The target is an archaeal DUF1801 domain-containing protein.

Target sequence: MAHEKMLYLWSLLVEQVKENSPRLRVKRDEVGDFRLTRKDGRSFCNVVAFRSHVSVFVLPSAYLPDLIPATLLARKSGVVTFKFGDEDDPLLPMVGEMIGRCYAARDLY

Starting minibinder sequence: NFNAGNSVKEGGTLKITIEEAKEVQVDVRAKIADIIRKGDDSPAAMKKLRKLKELLAMLDTLLAAQ

Computed backbone of the complex, before any changes:
């Protein structure tokens, strides 16, 4: 399994997150590990590469589950976690949609 | 659940070593060369090229810090 493929998938997901959450604090921005918080330090979204998948952790989605697009439920793997394995996954843009919704509600959790 | 915000609880995160970073750079450069060689100007190919170049820059920064 090529690290390059997971890091590329990771970069696509980081782009979706960045494009839809413009004014958050960057807690970590390392190869394979991107983390955003609100201004007060509470987690917002983490994008983390693993050997065979990339996980997107979205704390606001646990408190405000109505913001999760229904199609993304198929990728939900935990309370705050969405899992992706393929750079050609048609649901990658839906991550951007969810993040935009969560960003607009960022003070509500 | 506040603790969910710190919940990268999965072992086996892709923590890239210096040698792995060098190997990834070789692979990324090969993929960039392949896109260019094929002459693929589609928006998808151009986006992939941009993202791969950004990844190279991040890896360069990582390796330069060593």
């Amino acid at each position: 399994m090529a690290h390059e493929k997971m890091l590329y998938l990771w970069s696509l997901l980081v782009e979706q997150v960045k494009e839809n959450s413009p004014r958050l604090r960057v807690k970590r921005d390392e190869v394979g590990d991107f983390r955003l918080t609100r201004k007060d330090g509470r987690s917002f979204c983490n994008v983390v590469a693993f050997r065979s998948h990339v996980s997107v952790f979205v704390l606001p989605s646990a408190y405000l589950p109505d913001l999760i697009p229904a199609t993304l439920l198929a990728r939900k793997s935990g309370v705050v976690t969405f899992k992706f394995g393929d750079e050609d996954d048609p649901l990658l843009p839906m991550v951007g949609e969810m993040i935009g919704r969560c960003y607009a509600a960022r003070d509500l959790y | 659940n506040f603790n969910a915000g710190n919940s990268v609880k999965e072992g086996g995160t892709l923590k890239i070593t210096i040698e792995e970073a060098k190997e990834v750079q070789v692979d990324v450069r090969a993929k960039i060369a392949d896109i260019i060689r094929k002459g693929d100007d589609s928006p998808a190919a151009m986006k992939k090229l941009r993202k791969l170049k950004e990844l190279l820059a991040m890896l360069d920064t990582l390796l330069a810090a060593q």

All structures and all gains or losses in binding described here are computed, and none has been checked by experiment.

## Design 1: position 48

The change p.Lys48Phe replaces a lysine in binder helix 3 that rests against target Tyr8 and forms a salt bridge with target Glu87. The calculation disfavors it, so the starting sequence remains the running best. No reliable bound arrangement emerges, and the loss of the charge pair is only a possible cause.

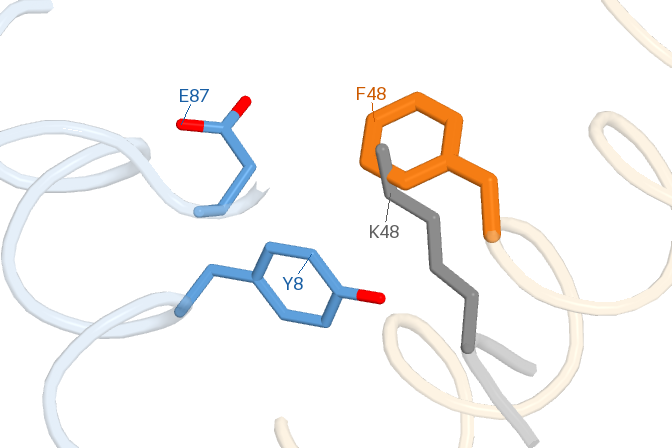
The change p.Lys48Phe beside target Tyr8 and Glu87, with the old side chain in gray, the new one in orange and target residues in blue. Dashes in these pictures mark polar contacts in a single prediction; the text follows the consensus of the predictions, so the two can differ.

## Design 2: position 10

In binder helix 1, p.Glu10Asp shortens a side chain that touches target Phe50 and hydrogen-bonds to target His53. Predicted binding is about the same, and the change is not kept. Asp10 makes no lasting contact, which suggests that the glutamate's interactions contribute little.

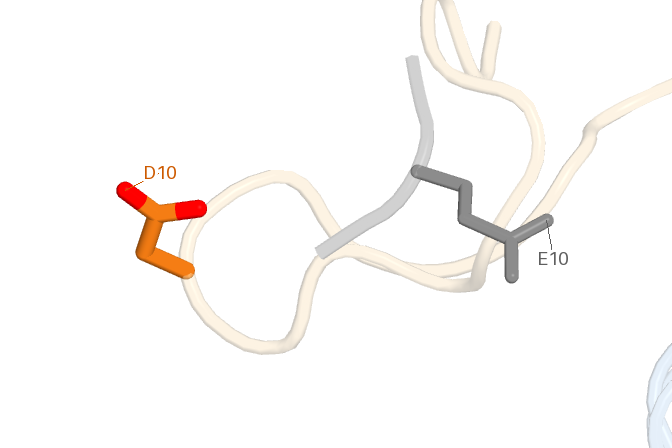
The change p.Glu10Asp, with the old binder overlaid on the new pose.

## Design 3: positions 6 and 13

The pair p.Asn6Ser + p.Thr13Pro alters a helix 1 residue with no stable target partner and a loop residue lying against target Phe50. This design is a better predicted binder and becomes the running best. Ser6 grazes target Phe57 and Thr81, Pro13 meets target Val48, and binder Glu10 gains a salt bridge to target Lys83. Proline may stiffen the loop against a nonpolar patch, but neither change can be credited alone.

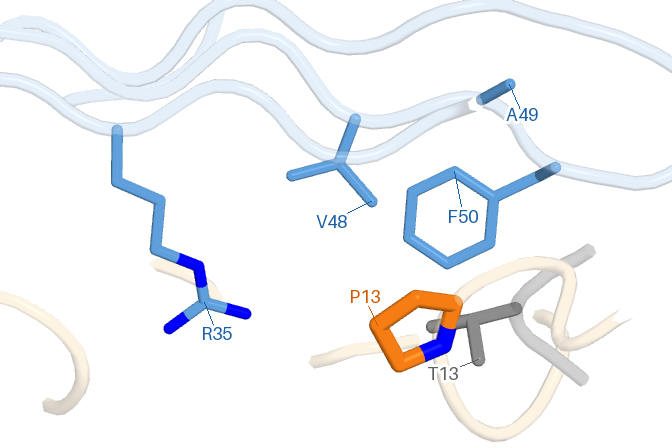
The change p.Thr13Pro with target Arg35, Val48, Ala49 and Phe50.

## Design 4: position 51

In helix 3, p.Lys51Leu replaces a lysine touching target Tyr8 and Ser11. The design comes out far ahead in the prediction and is carried forward. Leu51 keeps both partners and adds target Leu12 and Glu15, while binder Leu62 reaches target Val31. This face of the target helix probably suits a compact hydrophobic side chain better than a charged one, which is costly to shield from water.

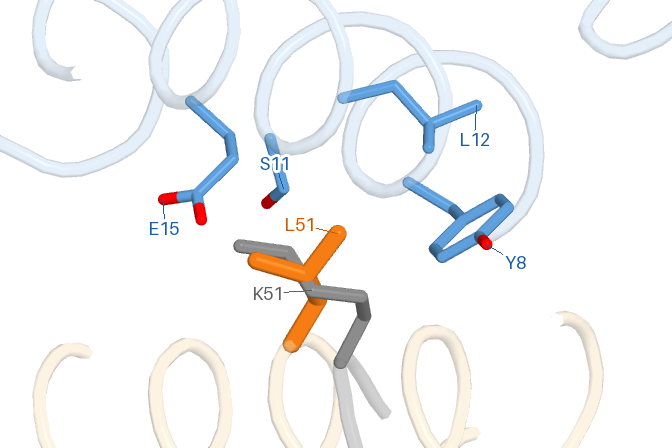
The change p.Lys51Leu with target Tyr8, Ser11, Leu12 and Glu15.

## Design 5: positions 2 and 51

The pair p.Phe2Ile + p.Leu51Met replaces both that leucine and a helix 1 phenylalanine lying against target Ser43, Phe57 and Val80. It is strongly disfavored by the calculation and is dropped. Met51 retains the leucine's partners, whereas Ile2 has no persistent contact. Loss of aromatic packing is a plausible cause, although the more flexible methionine may also carry a cost.

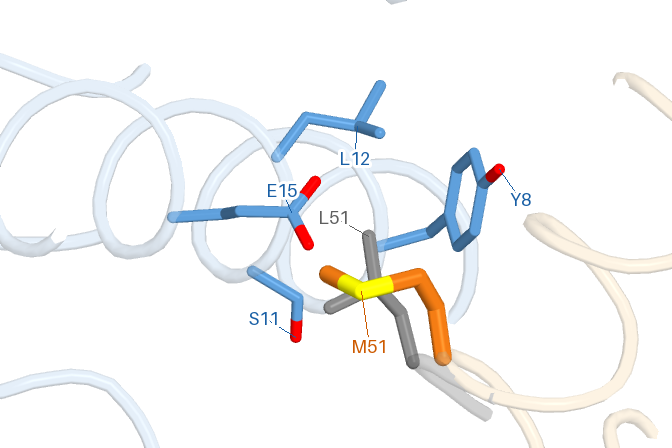
The change p.Leu51Met with target Tyr8, Ser11, Leu12 and Glu15.

## Design 6: position 60

The change p.Asp60Glu lengthens a helix 3 residue that has no regular contact with the target. The prediction is essentially unmoved, and the running best stands. Glu60 likewise finds no partner, as expected of a position outside the interface.

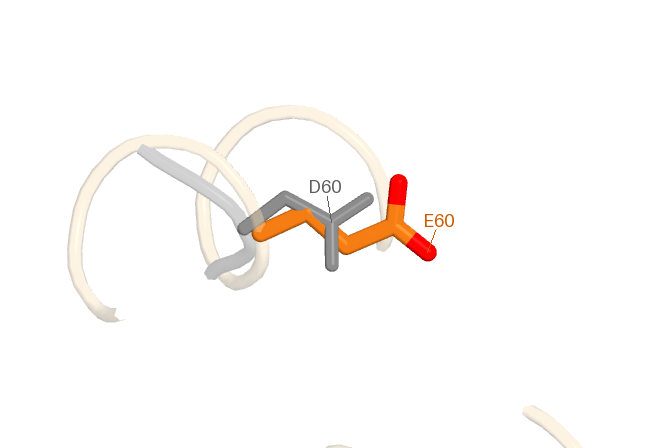
The change p.Asp60Glu, with no target residue close enough to show.

## Design 7: position 24

In helix 2, p.Val24His replaces a valine nestled against target Glu4 and Leu7. The result is a much poorer predicted binder, so valine stays. The binder cannot be placed with confidence, leaving its new contacts unknown. A larger, polar ring may not fit the space that valine fills.

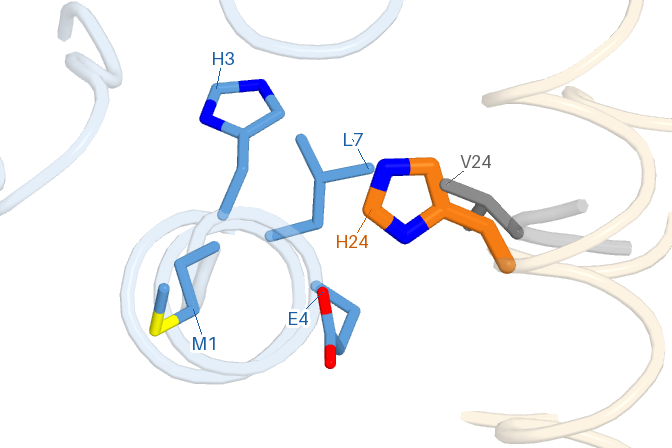
The change p.Val24His with target Met1, His3, Glu4 and Leu7.

## Design 8: position 16

The change p.Ile16Leu alters a loop residue that only brushes target Val31. The calculation favors it, and it joins the running best. Leu16 settles against target His3. Because the two side chains are isomers, the predicted gain probably reflects shape, with the branch moved farther from the backbone.

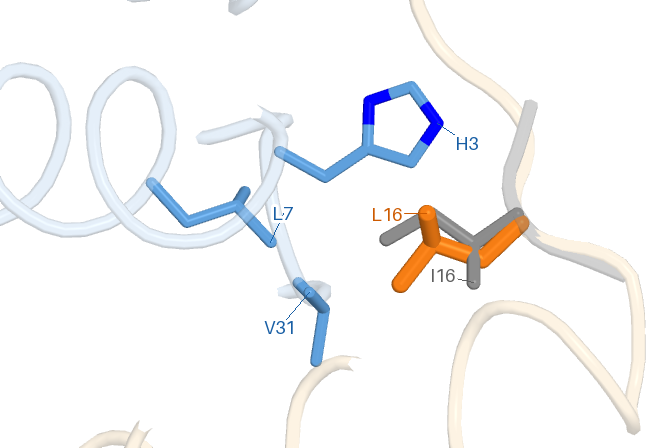
The change p.Ile16Leu with target His3, Leu7 and Val31.

## Design 9: position 8

In helix 1, p.Val8Thr replaces a valine that touches target Arg35, Val48 and Phe57 in the starting design but has no stable partner in the running best. The design comes out level in the prediction and is not adopted. Thr8 is also disengaged, which may explain why its hydroxyl is tolerated.

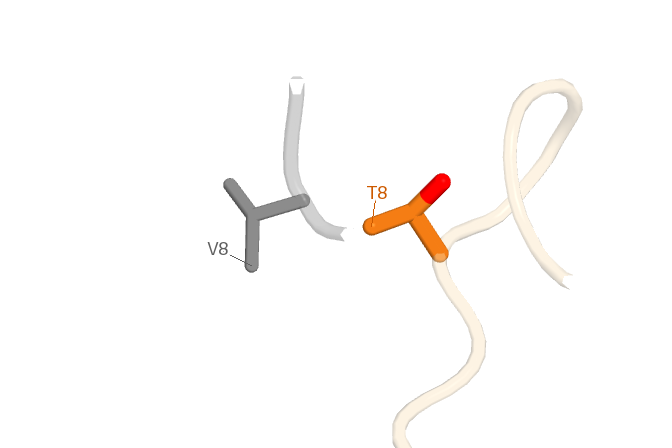
The change p.Val8Thr, with the old binder overlaid on the new pose.

## Design 10: positions 14 and 51

The pair p.Leu14Pro + p.Leu51Lys removes two binder leucines. Leu14, in the loop, touches target His3, Leu7, Phe50 and Arg51 and shares a backbone hydrogen bond with target Ala49, while Leu51 covers target Tyr8, Ser11 and Leu12. The design falls far behind in the prediction and is discarded. The binder shifts, Pro14 holds no contact, and Lys51 misses target Leu12. Proline lacks both leucine's reach and a backbone amide hydrogen, but either change could account for the result.

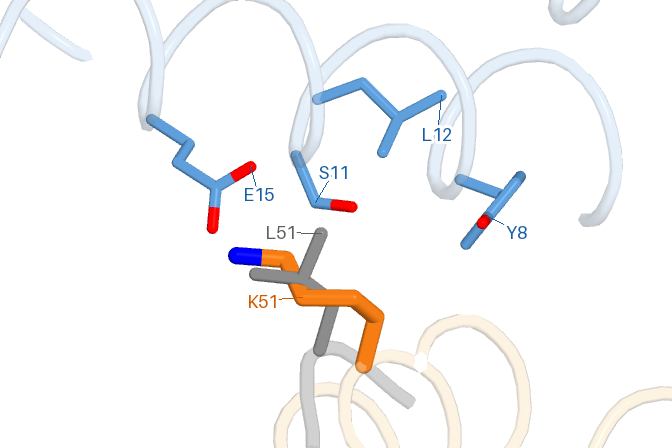
The change p.Leu51Lys with target Tyr8, Ser11, Leu12 and Glu15.

## Design 11: position 27

In helix 2, p.Asp27Ala trims an aspartate lying against target Glu4. The calculation shows no clear preference, and aspartate is retained. Ala27 still touches the same glutamate, so this contact seems not to depend on the binder's carboxylate.

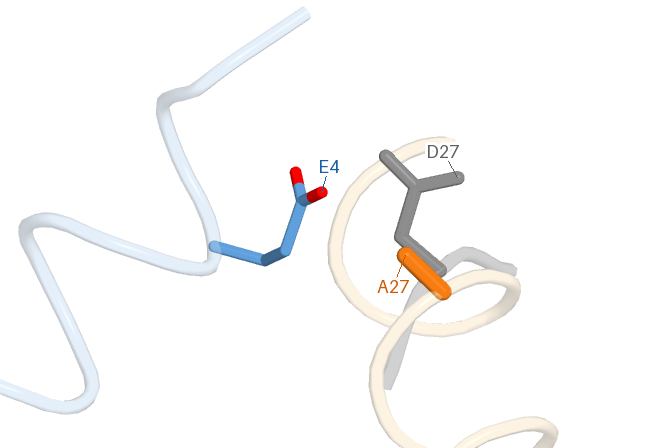
The change p.Asp27Ala beside target Glu4.

## Design 12: position 51

Here p.Leu51Lys is made alone, removing the leucine from target Tyr8, Ser11 and Leu12. This is a far poorer predicted binder, and leucine stays. Lys51 forms a salt bridge with target Glu15 but loses target Leu12, suggesting that a charge pair cannot replace hydrophobic packing here. This change alone could therefore explain the outcome of design 10.

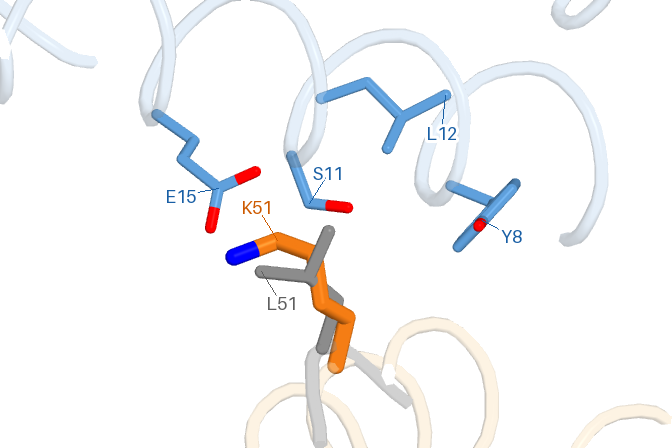
The change p.Leu51Lys beside target Tyr8, Ser11, Leu12 and Glu15.

## Design 13: position 25

The change p.Gln25Arg adds positive charge at a helix 2 position with no lasting target contact. Predicted binding is much as before, and the change is set aside. Arg25 also makes no stable contact. Binder Glu20 loses its hydrogen bond to target His3, so that bond may be dispensable.

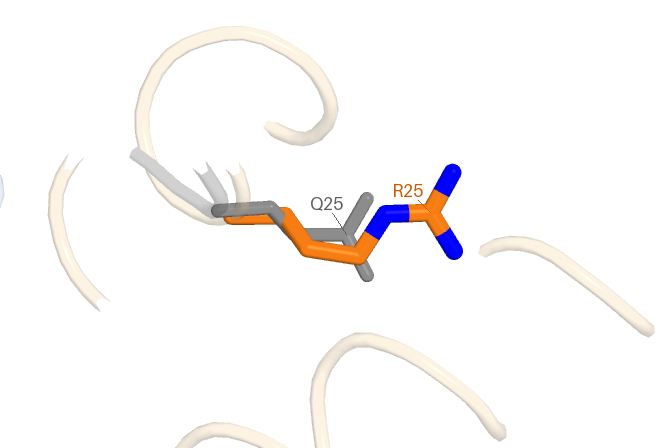
The change p.Gln25Arg, with no target residue close enough to show.

## Design 14: position 55

In helix 3, p.Leu55Met replaces a leucine resting on target Leu7. The design comes out behind in the prediction and is not kept. Met55 touches both target Leu7 and Tyr8, but binder Phe2 loses target Ser43 and Phe57. That distant loss, or methionine's flexibility, may outweigh the added contact.

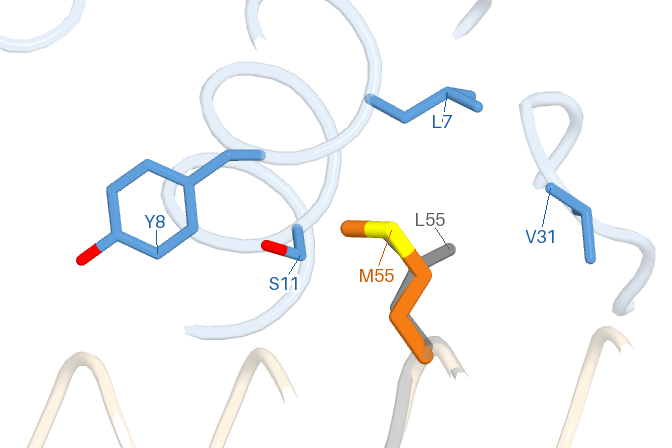
The change p.Leu55Met with target Leu7, Tyr8, Ser11 and Val31.

## Design 15: position 15

The change p.Lys15Phe replaces a loop lysine that has no consistent target partner. It is disfavored by the calculation, leaving the running best in place. Phe15 finds no partner either, and the contacts do not explain the result.

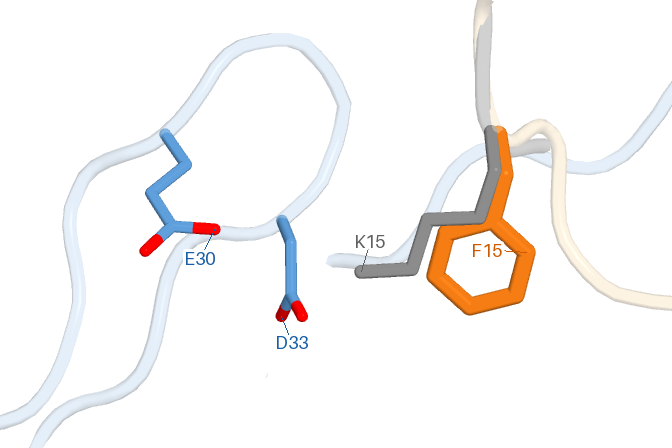
The change p.Lys15Phe with target Glu30 and Asp33.

## Design 16: positions 11 and 16

Within the loop, p.Gly11Ile + p.Leu16Asn replaces a glycine without stable contacts and the leucine beside target His3. The calculation strongly disfavors the pair, and neither change is kept. Ile11 only skims target Phe50, and Asn16 disengages. Lost nonpolar packing at position 16 and lost backbone freedom at position 11 are both plausible causes and cannot be separated.

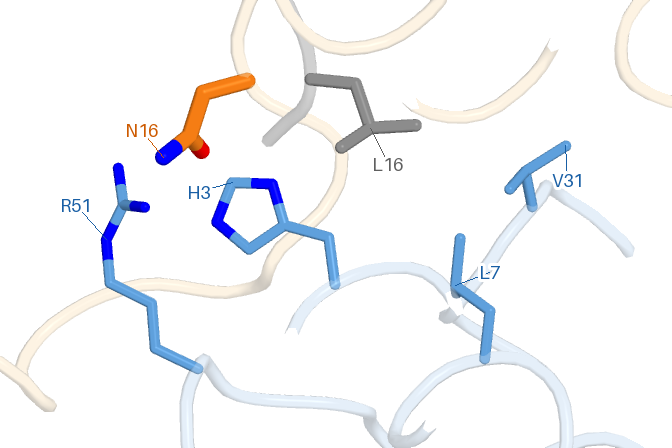
The change p.Leu16Asn with target His3, Leu7, Val31 and Arg51.

## Design 17: position 10

The change p.Glu10Gln neutralizes the helix 1 glutamate that touches target Phe50 and hydrogen-bonds to target His53. The prediction is about even, so the running best stands. Gln10 loses these contacts, as aspartate does, again implying that they matter little.

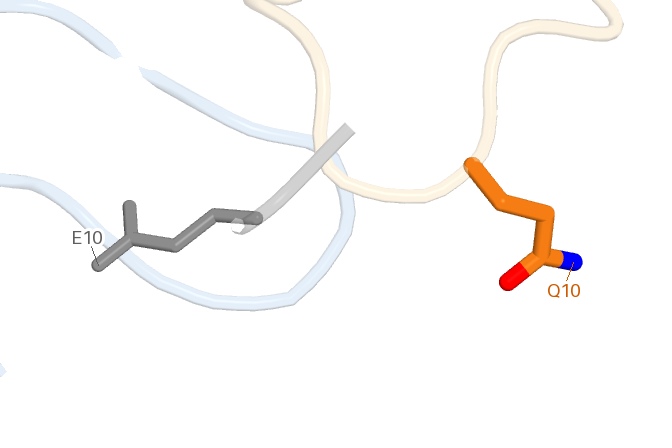
The change p.Glu10Gln, with the old binder overlaid on the new pose.

## Design 18: position 14

The change p.Leu14Glu replaces the loop leucine that sits among target His3, Leu7, Phe50 and Arg51 and hydrogen-bonds to the backbone of target Ala49. The design is a poorer predicted binder and is dropped. Glu14 trades these contacts for a salt bridge to target Arg51, the binder shifts, and its Phe2 leaves target Ser43 and Phe57. The largely nonpolar site probably accommodates a carboxylate poorly.

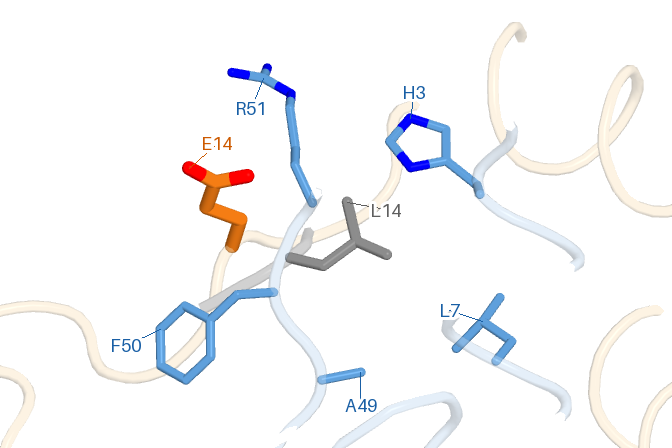
The change p.Leu14Glu with target His3, Leu7, Ala49, Phe50 and Arg51.

## The resulting design

The overall best is design 8, which carries p.Asn6Ser + p.Thr13Pro + p.Ile16Leu + p.Lys51Leu. It is a far better predicted binder than the starting design, and its interface is modelled with confidence.

Final sequence: NFNAGSSVKEGGPLKLTIEEAKEVQVDVRAKIADIIRKGDDSPAAMKKLRLLKELLAMLDTLLAAQ

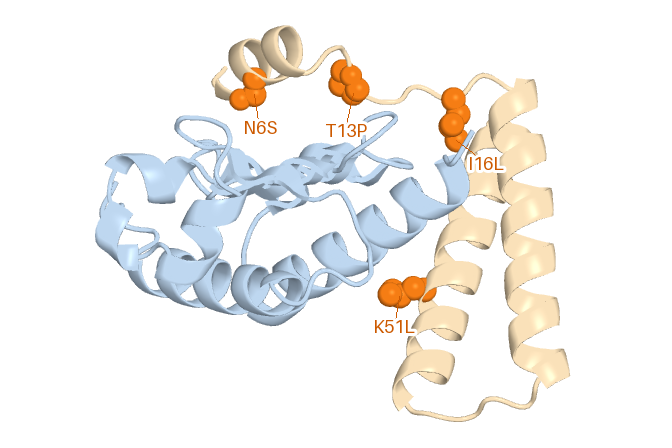
The final complex, with the target in pale blue, the binder in pale orange and side chains that differ from the start as orange spheres.

The predictions favor well-fitted hydrophobic side chains along the target's N-terminal helix. The clearest case is leucine at binder position 51, against target Tyr8, Ser11 and Leu12. They also favor leucine at binder positions 14, 16 and 55 and the small valine at 24, around target His3, Glu4 and Leu7. Binder Phe2, Ser6 and Pro13 extend the interface onto the target's strands, although their support comes only from paired changes. Lysine is preferred to phenylalanine at binder position 48, where it pairs with target Glu87, and also at 15.

The changes tried at binder positions 8, 10, 25, 27 and 60 make little predicted difference. The calculations argue against histidine at 24, methionine at 55 and, above all, trading hydrophobic packing for charge at 51 or 14, even when a salt bridge forms in return.